# Redesigning a nanobody against a caspase-family protein from Eleutherodactylus coqui

The starting design was a 121-residue nanobody that lay against a helix and neighbouring strands of a caspase family p20 domain-containing protein from the frog Eleutherodactylus coqui. All structures and outcomes described here were computed, and none was checked by experiment.

Target sequence, possibly a single domain: MDYPEKGLCVIINMEEFSKGLDRREGSDCDVKSIEGVFEIIGFTVKVLTDETCPELLNSLKKVAEEDHSKRSCFVCVIMSHGKEGKFFCSDNKSFEDDKLFDLFNGKNCRSLVGKPKVFFLQVI

Starting nanobody, numbered sequentially along its chain: QVQLQESGGGLVQAGGSLRLSCAASRSLDNVLFMNWYRQPPGMQRELVATIDSSDGTYYADSVKGRFTISRDRARNTVYLQMNSLKPEDTGVYYCNAIIPNRRRPSLNNYWGQGTQVTVSS

Predicted complex (target, then binder):
Amino acid sequence: MDYPEKGLCVIINMEEFSKGLDRREGSDCDVKSIEGVFEIIGFTVKVLTDETCPELLNSLKKVAEEDHSKRSCFVCVIMSHGKEGKFFCSDNKSFEDDKLFDLFNGKNCRSLVGKPKVFFLQVI
Amino acid sequence: QVQLQESGGGLVQAGGSLRLSCAASRSLDNVLFMNWYRQPPGMQRELVATIDSSDGTYYADSVKGRFTISRDRARNTVYLQMNSLKPEDTGVYYCNAIIPNRRRPSLNNYWGQGTQVTVSS
């Protein structure tokens, strides 16, 4: 199914943490490489850097509220510390993977219904 | 773990050609993207070419029409054919693989050690 735009690729990059978690060394190089690849293949890339969990939730809600009707798919890449089922924001709070998925489900993001939604939950 | 080894770099006069190879230690069948980057002297590493899992190819504007990325799945090798080389193509060329994790939707990002390409005027 052909749409005029490939879609958004949202990169969530948590490099600096306020307490208890080590800085993710080399994450800026990985972000630039991943961003470059998605851009060259046709995605519009948005990078969200070092947001707290409340800030990230707000940013992702705004992305889900965009009109994706002319877009083929949606990609989200998580680059942070994580554990099974969750990742950490810059404020050392955890963000549940299922919460991320729910923001873009058919109820909460109608313009992506029936389109691929691809989540890469950790760049190793 | 995937290991990537570039070869085929060298010294060449402007207008010449080189073919770079990137040998992978494992099958490329599960690779999301294979990429060539270059790092010109004193500059940041920049993306040159990408081949996706369906053999779609994509190029930086600076190399379109001159460079061709290709893959030989049987040999686990990706190539960069570089024609009509210019002095500004000088740099260290890196192979890069982005591979999805089989058990969890995550990405593994692997880099080769690089091969030097020098284009003299």

The nanobody's F33 (CDR1), Y58 (CDR2), I98 (CDR3) and framework residues Y37, L47 and W111 covered the target helix bearing S33, V37, F38, I40 and I41. CDR3 ran alongside the target's L121 to I124, forming backbone hydrogen bonds through P105 and L107, while L107 and L32 (CDR1) rested on the target's F120. Binder R104 made a salt bridge with target D97, and binder N109 hydrogen-bonded to target D30 and S33. Each variant was built on and compared with the template, the best design up to that point.

## I99L+P105R

With I99L+P105R in CDR3, predicted affinity increased, and the variant became the template. Position 99 had no steady target contact with either side chain. R105 kept proline's packing and backbone hydrogen bond with target L121 and also reached F101, plausibly because its long aliphatic stem could lie along these hydrophobic residues. Binder S106 and N109 both engaged target I124, although N109 lost its bond to S33. The contacts pointed to R105, but the two changes were not separated.

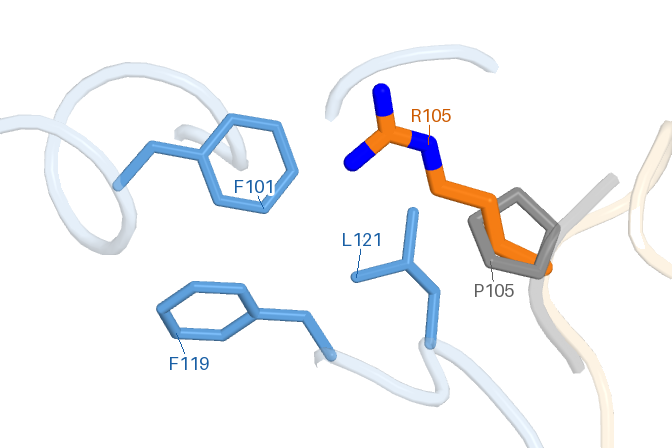
P105R beside target F101, F119 and L121, with the old side chain in gray, the new one in orange and target residues in blue. Dashes in these pictures mark polar contacts in a single prediction; the text follows the consensus of the predictions, so the two can differ.

## N35K+S106T

The pair N35K+S106T came out far behind in the prediction and was discarded. No reliable pose emerged. In the template, N35 of CDR1 had only grazed target V37, and S106 had lain against target Q122 and I124. A long, charged lysine may have been hard to accommodate beside the hydrophobic helix face, although this variant alone could not assign the loss.

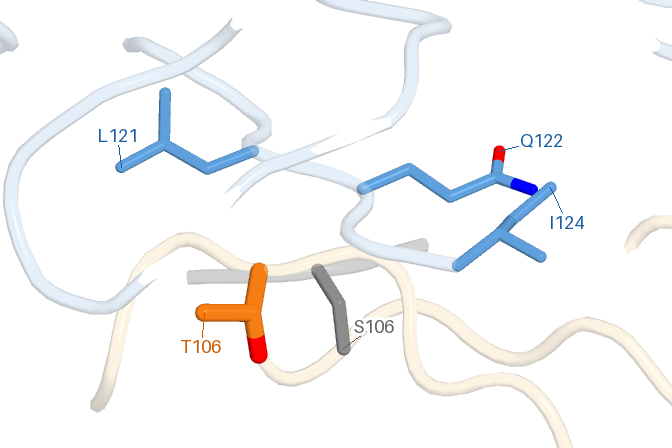
S106T with target L121, Q122 and I124.

## L32Y+T50M+R104E+R105I

Predicted affinity fell steeply with L32Y+T50M+R104E+R105I, and the template was kept. The complex could not be placed with confidence. The changes replaced the binder's L32 on target F120 and R105 on F101 and L121, enlarged T50 at the edge of the helix, and reversed the charge at 104. Any of these could have contributed.

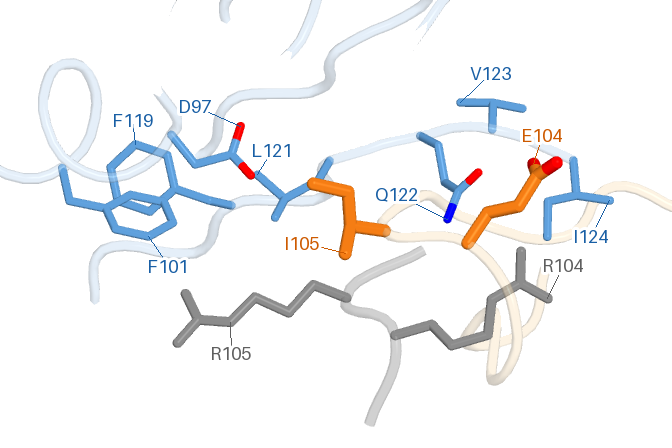
R105I and R104E, laid onto the earlier pose, with target D97, F101, F119 and L121 to I124.

## S106T+N108Y

S106T+N108Y came out ahead in the prediction and was carried forward. T106 retained serine's packing on target Q122 and I124 and added a hydrogen bond to Q122. Y108 met I124, as asparagine had, and binder P100 gained contact with target F120. Threonine favours an extended backbone, which may have suited this strand pairing, while tyrosine offered isoleucine a broader nonpolar surface. Since S106T was tolerated here, N35K became the likelier cause of the earlier loss.

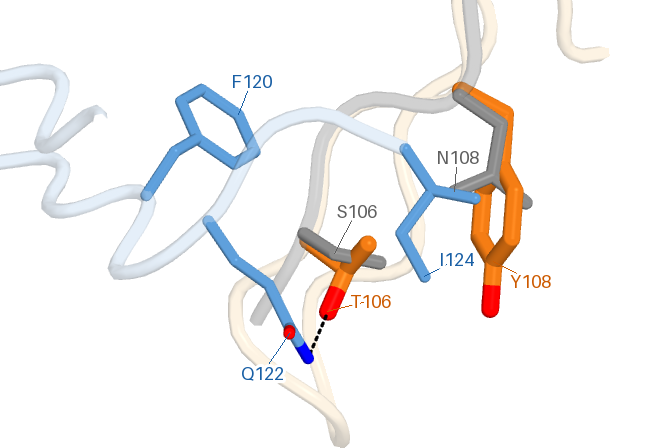
S106T and N108Y near target F120, Q122 and I124.

## T50L+Y108T

Predicted affinity decreased with T50L+Y108T, so neither change was retained. L50 in CDR2 packed against target V37 and I41, which threonine had only brushed, and T108 still touched I124. Binder N109 regained its bond to target S33. However, CDR3 lost the contacts of P100 with target F120 and L107 with V77, as well as the hydrogen bond from T106 to Q122. Either added bulk at the helix or the smaller residue at 108 may have loosened the loop.

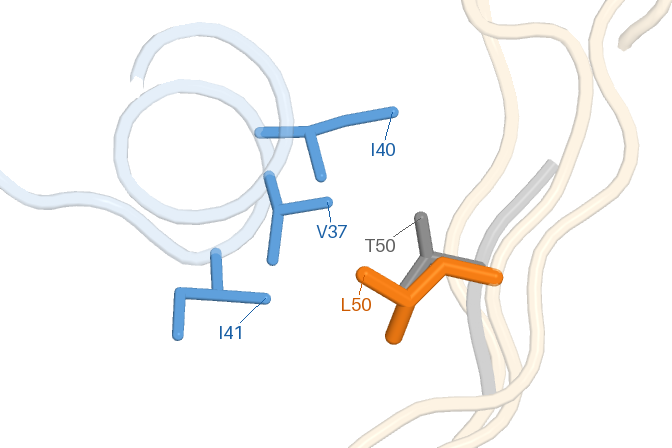
T50L facing target V37, I40 and I41.

## R105K+N109R

R105K+N109R left predicted affinity essentially unchanged, and the template stood. K105 reproduced arginine's contacts with target F101 and L121, consistent with a role for the long stem they share. R109 kept the backbone bond to target I124, packed on D30, I34 and V123, and formed a salt bridge with D30, while binder W111 lost contact with S33. The added salt bridge thus came with no net benefit.

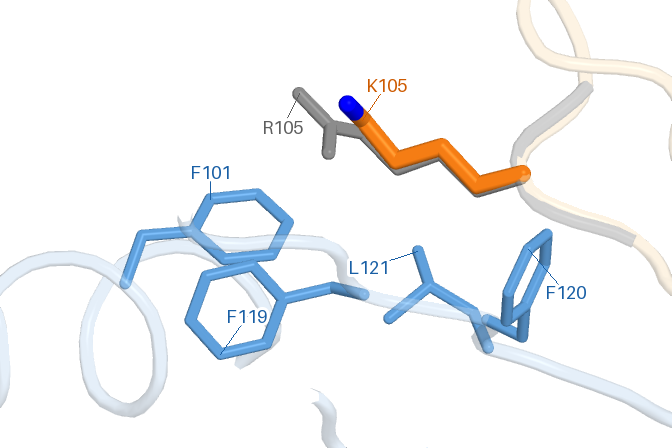
R105K beside target F101, F119, F120 and L121.

## R105I+L107F

The variant R105I+L107F fell far behind in the prediction and was dropped. The pose shifted, and I105 lay against target I78, M79, S80, F87 and Q122 instead of F101 and L121. F107 kept V77 and F120 and reached I34, but lost V123. The backbone bonds from both positions disappeared, as did the packing of binder Y37 on target S33. Hydrophobicity alone was evidently insufficient, perhaps because these shapes did not fit the original strand alignment.

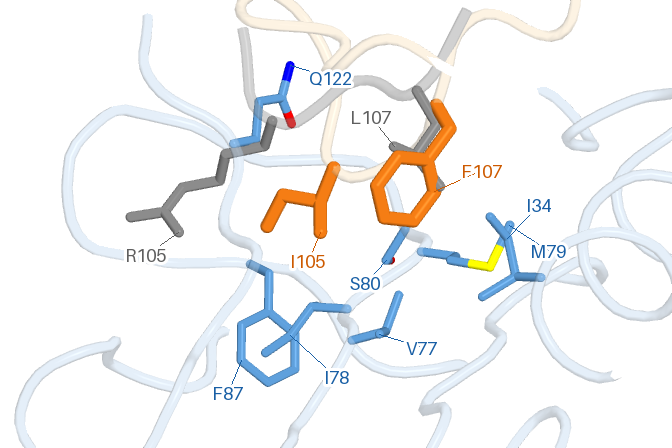
R105I and L107F, with the old binder laid onto the new pose, among target I34, V77 to S80, F87 and Q122.

## V31S+P100F+R104S+N109M

Predicted affinity rose with V31S+P100F+R104S+N109M, which became the new template. Position 31 remained without steady contact, and 104 remained marginal. F100 took over proline's place on target F120, where binder L32 also returned. M109 preserved the backbone bond to target I124 and added packing on I34 and V123, a nonpolar patch well suited to its flexible side chain.

The gain came even though binder F33 lost target F38, L107 lost V77, and T106 lost its hydrogen bond to Q122. Better hydrophobic packing was a reasonable explanation, but no single change could be credited.

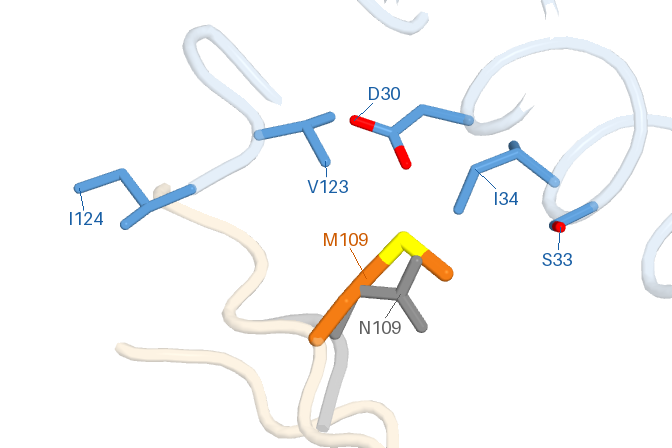
N109M among target D30, S33, I34, V123 and I124.

## F100L+Y108W

F100L+Y108W made no appreciable difference to predicted affinity and was not adopted. L100 still packed on target F120, and W108 on I124. Position 100 therefore did not appear to need a ring, and a larger ring at 108 found no additional partner.

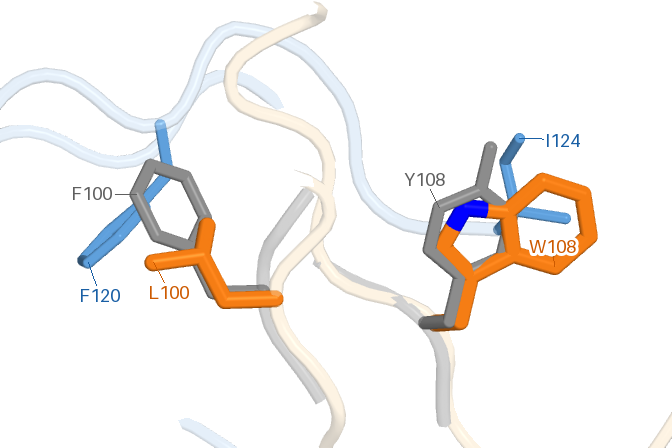
F100L and Y108W with target F120 and I124.

## N35E+L107Y

A large decrease in predicted affinity followed N35E+L107Y, leaving the template in place. The nanobody adopted a different pose, in which E35, formerly an asparagine near target V37, hydrogen-bonded to the backbone of target G106. Y107 abandoned F120, V123 and the backbone bonds to Q122 and I124, instead packing on F101 and L121 and pairing with F119. The result resembled those of earlier variants with a charge at 35 or a ring at 107, and either could have been responsible.

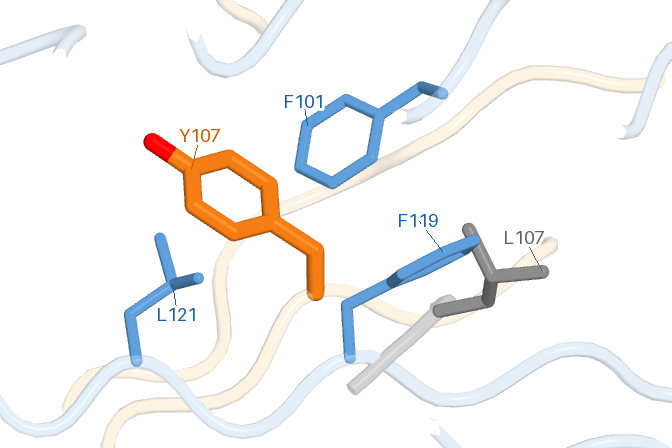
L107Y, with the old binder laid onto the new pose, beside target F101, F119 and L121.

## F33P+Y58F

F33P+Y58F came out far behind in the prediction and was set aside. Binder F33 had covered target V37 and I41, whereas proline made no steady contact. F58 held I40 but lost I41. The binder's L32 also left target F120, and L47 left V37. New contacts from binder T50, N96 and I98 to the helix did not compensate. Removing the ring at 33 seemed more disruptive than removing a hydroxyl at 58, though neither was tested alone.

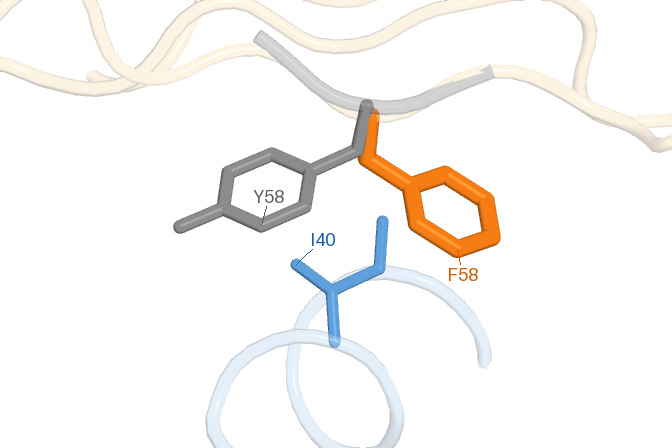
Y58F, with the old binder laid onto the new pose, next to target I40.

## F33E+R105D

With F33E+R105D, predicted affinity dropped sharply and no dependable pose was found, so the template remained. Binder F33 had faced target V37 and I41, and R105 had faced F101 and L121. Carboxylates at these hydrophobic sites would probably have shed water without finding a charged partner.

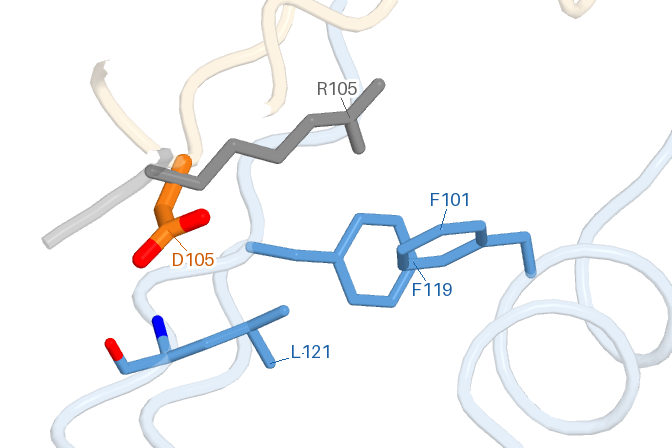
R105D beside target F101, F119 and L121.

## F33Y+Y58L+Y59F+L107S

The combination F33Y+Y58L+Y59F+L107S finished far behind in the prediction and was not kept. Its binding mode was unresolved. It altered the binder's F33 and Y58 on the helix, the peripheral Y59 near target I40, and L107 on target F120 and V123. Serine could hardly have filled leucine's space, but the simultaneous changes at the helix prevented a firm attribution.

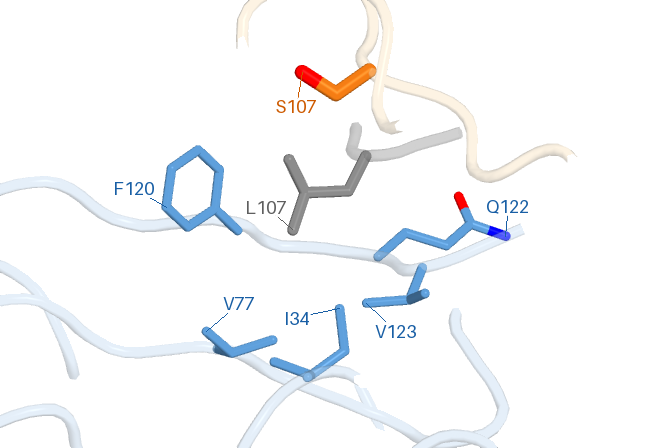
L107S, laid onto the earlier pose, with target I34, V77, F120, Q122 and V123.

## T106Y+Y108I

Predicted affinity held level with T106Y+Y108I, and the template was retained. Y106 added target L121 to threonine's contacts with Q122 and I124, while I108 still packed on I124. Both positions flanking binder L107 thus accepted quite different shapes, suggesting that threonine's branching was not essential at 106.

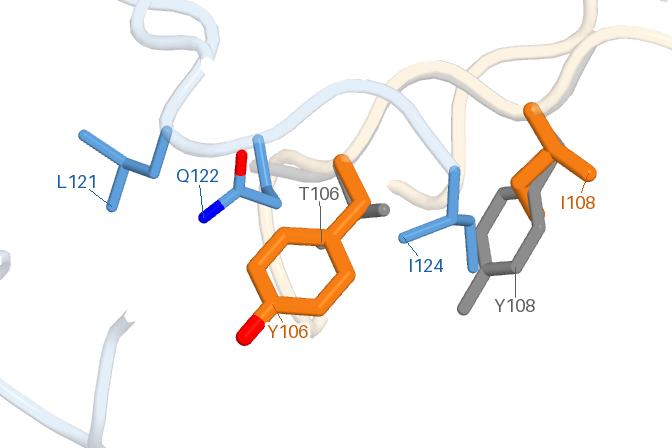
T106Y and Y108I along target L121, Q122 and I124.

## R105G+M109S

R105G+M109S caused a large fall in predicted affinity and was discarded. G105 kept the backbone bond to target L121 but lost the packing on F101 and L121. S109 touched target D30 and hydrogen-bonded to S33, giving up I34, V123 and the backbone bond to I124. Binder F33 regained target F38. The strand pairing apparently needed the support of substantial side chains at one or both ends.

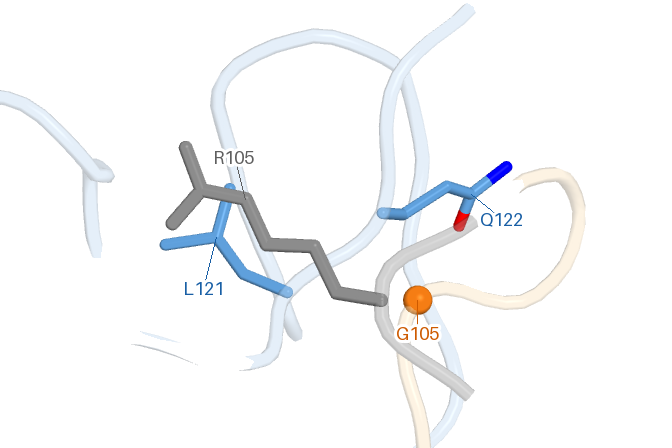
R105G, with the old binder laid onto the new pose, near target L121 and Q122.

## Y59W+F100E

Y59W+F100E came out about even in the prediction and did not replace the template. W59, like tyrosine, only skimmed target I40. E100 still packed on target F120, while binder F33 recovered F38 and T106 recovered its hydrogen bond to Q122. Tolerance of glutamate suggested that position 100 was partly exposed and that its ring had not driven the earlier gain.

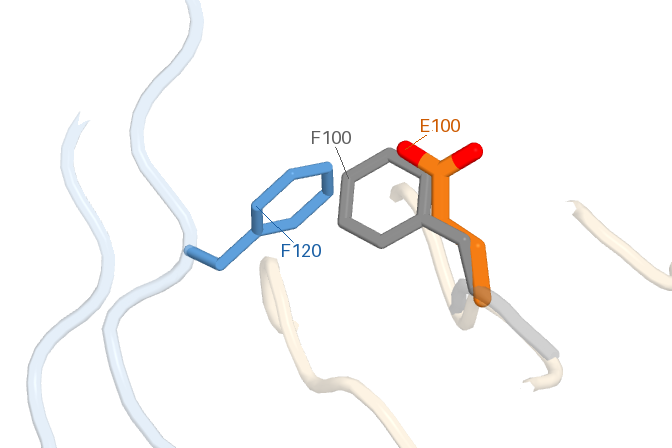
F100E against target F120.

## The final design

The best design carried V31S+I99L+P100F+R104S+P105R+S106T+N108Y+N109M. It came out far ahead of the starting nanobody in the prediction, with a confidently modelled interface.

Final sequence: QVQLQESGGGLVQAGGSLRLSCAASRSLDNSLFMNWYRQPPGMQRELVATIDSSDGTYYADSVKGRFTISRDRARNTVYLQMNSLKPEDTGVYYCNAILFNRRSRTLYMYWGQGTQVTVSS

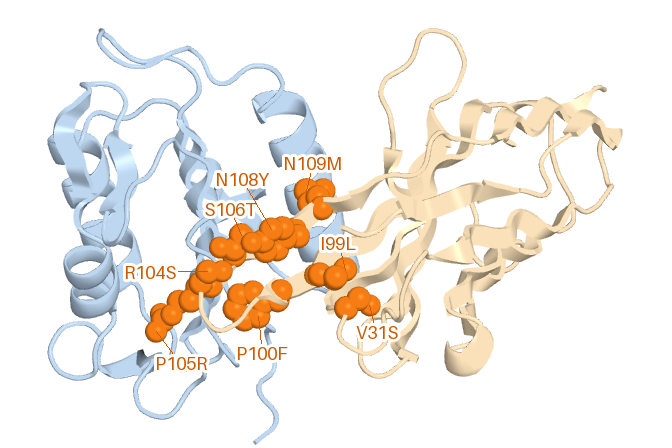
The final complex, with the target in pale blue, the binder in pale orange and side chains that differ from the start as orange spheres.

## What the target favoured

The predictions favoured a CDR3 paired by its backbone with target L121, Q122 and I124 and supported by side-chain packing. In the binder, this meant a long arginine or lysine at 105 across target F101 and L121, leucine at 107 against F120 and V123, and a long residue such as methionine at 109 against I34 and V123. On the target helix, they favoured keeping binder F33 over V37 and I41, Y58 over I40 and I41, and the framework contacts of Y37, L47 and W111. Binder positions 59, 100, 106 and 108 were more permissive, with large or nonpolar side chains acceptable at 108.

The predictions disfavoured variants that replaced binder F33 or L107, placed a charge at 35, enlarged 50, or put isoleucine, aspartate or glycine at 105. Because every such change was accompanied by others, these cautions remained inferences about individual positions.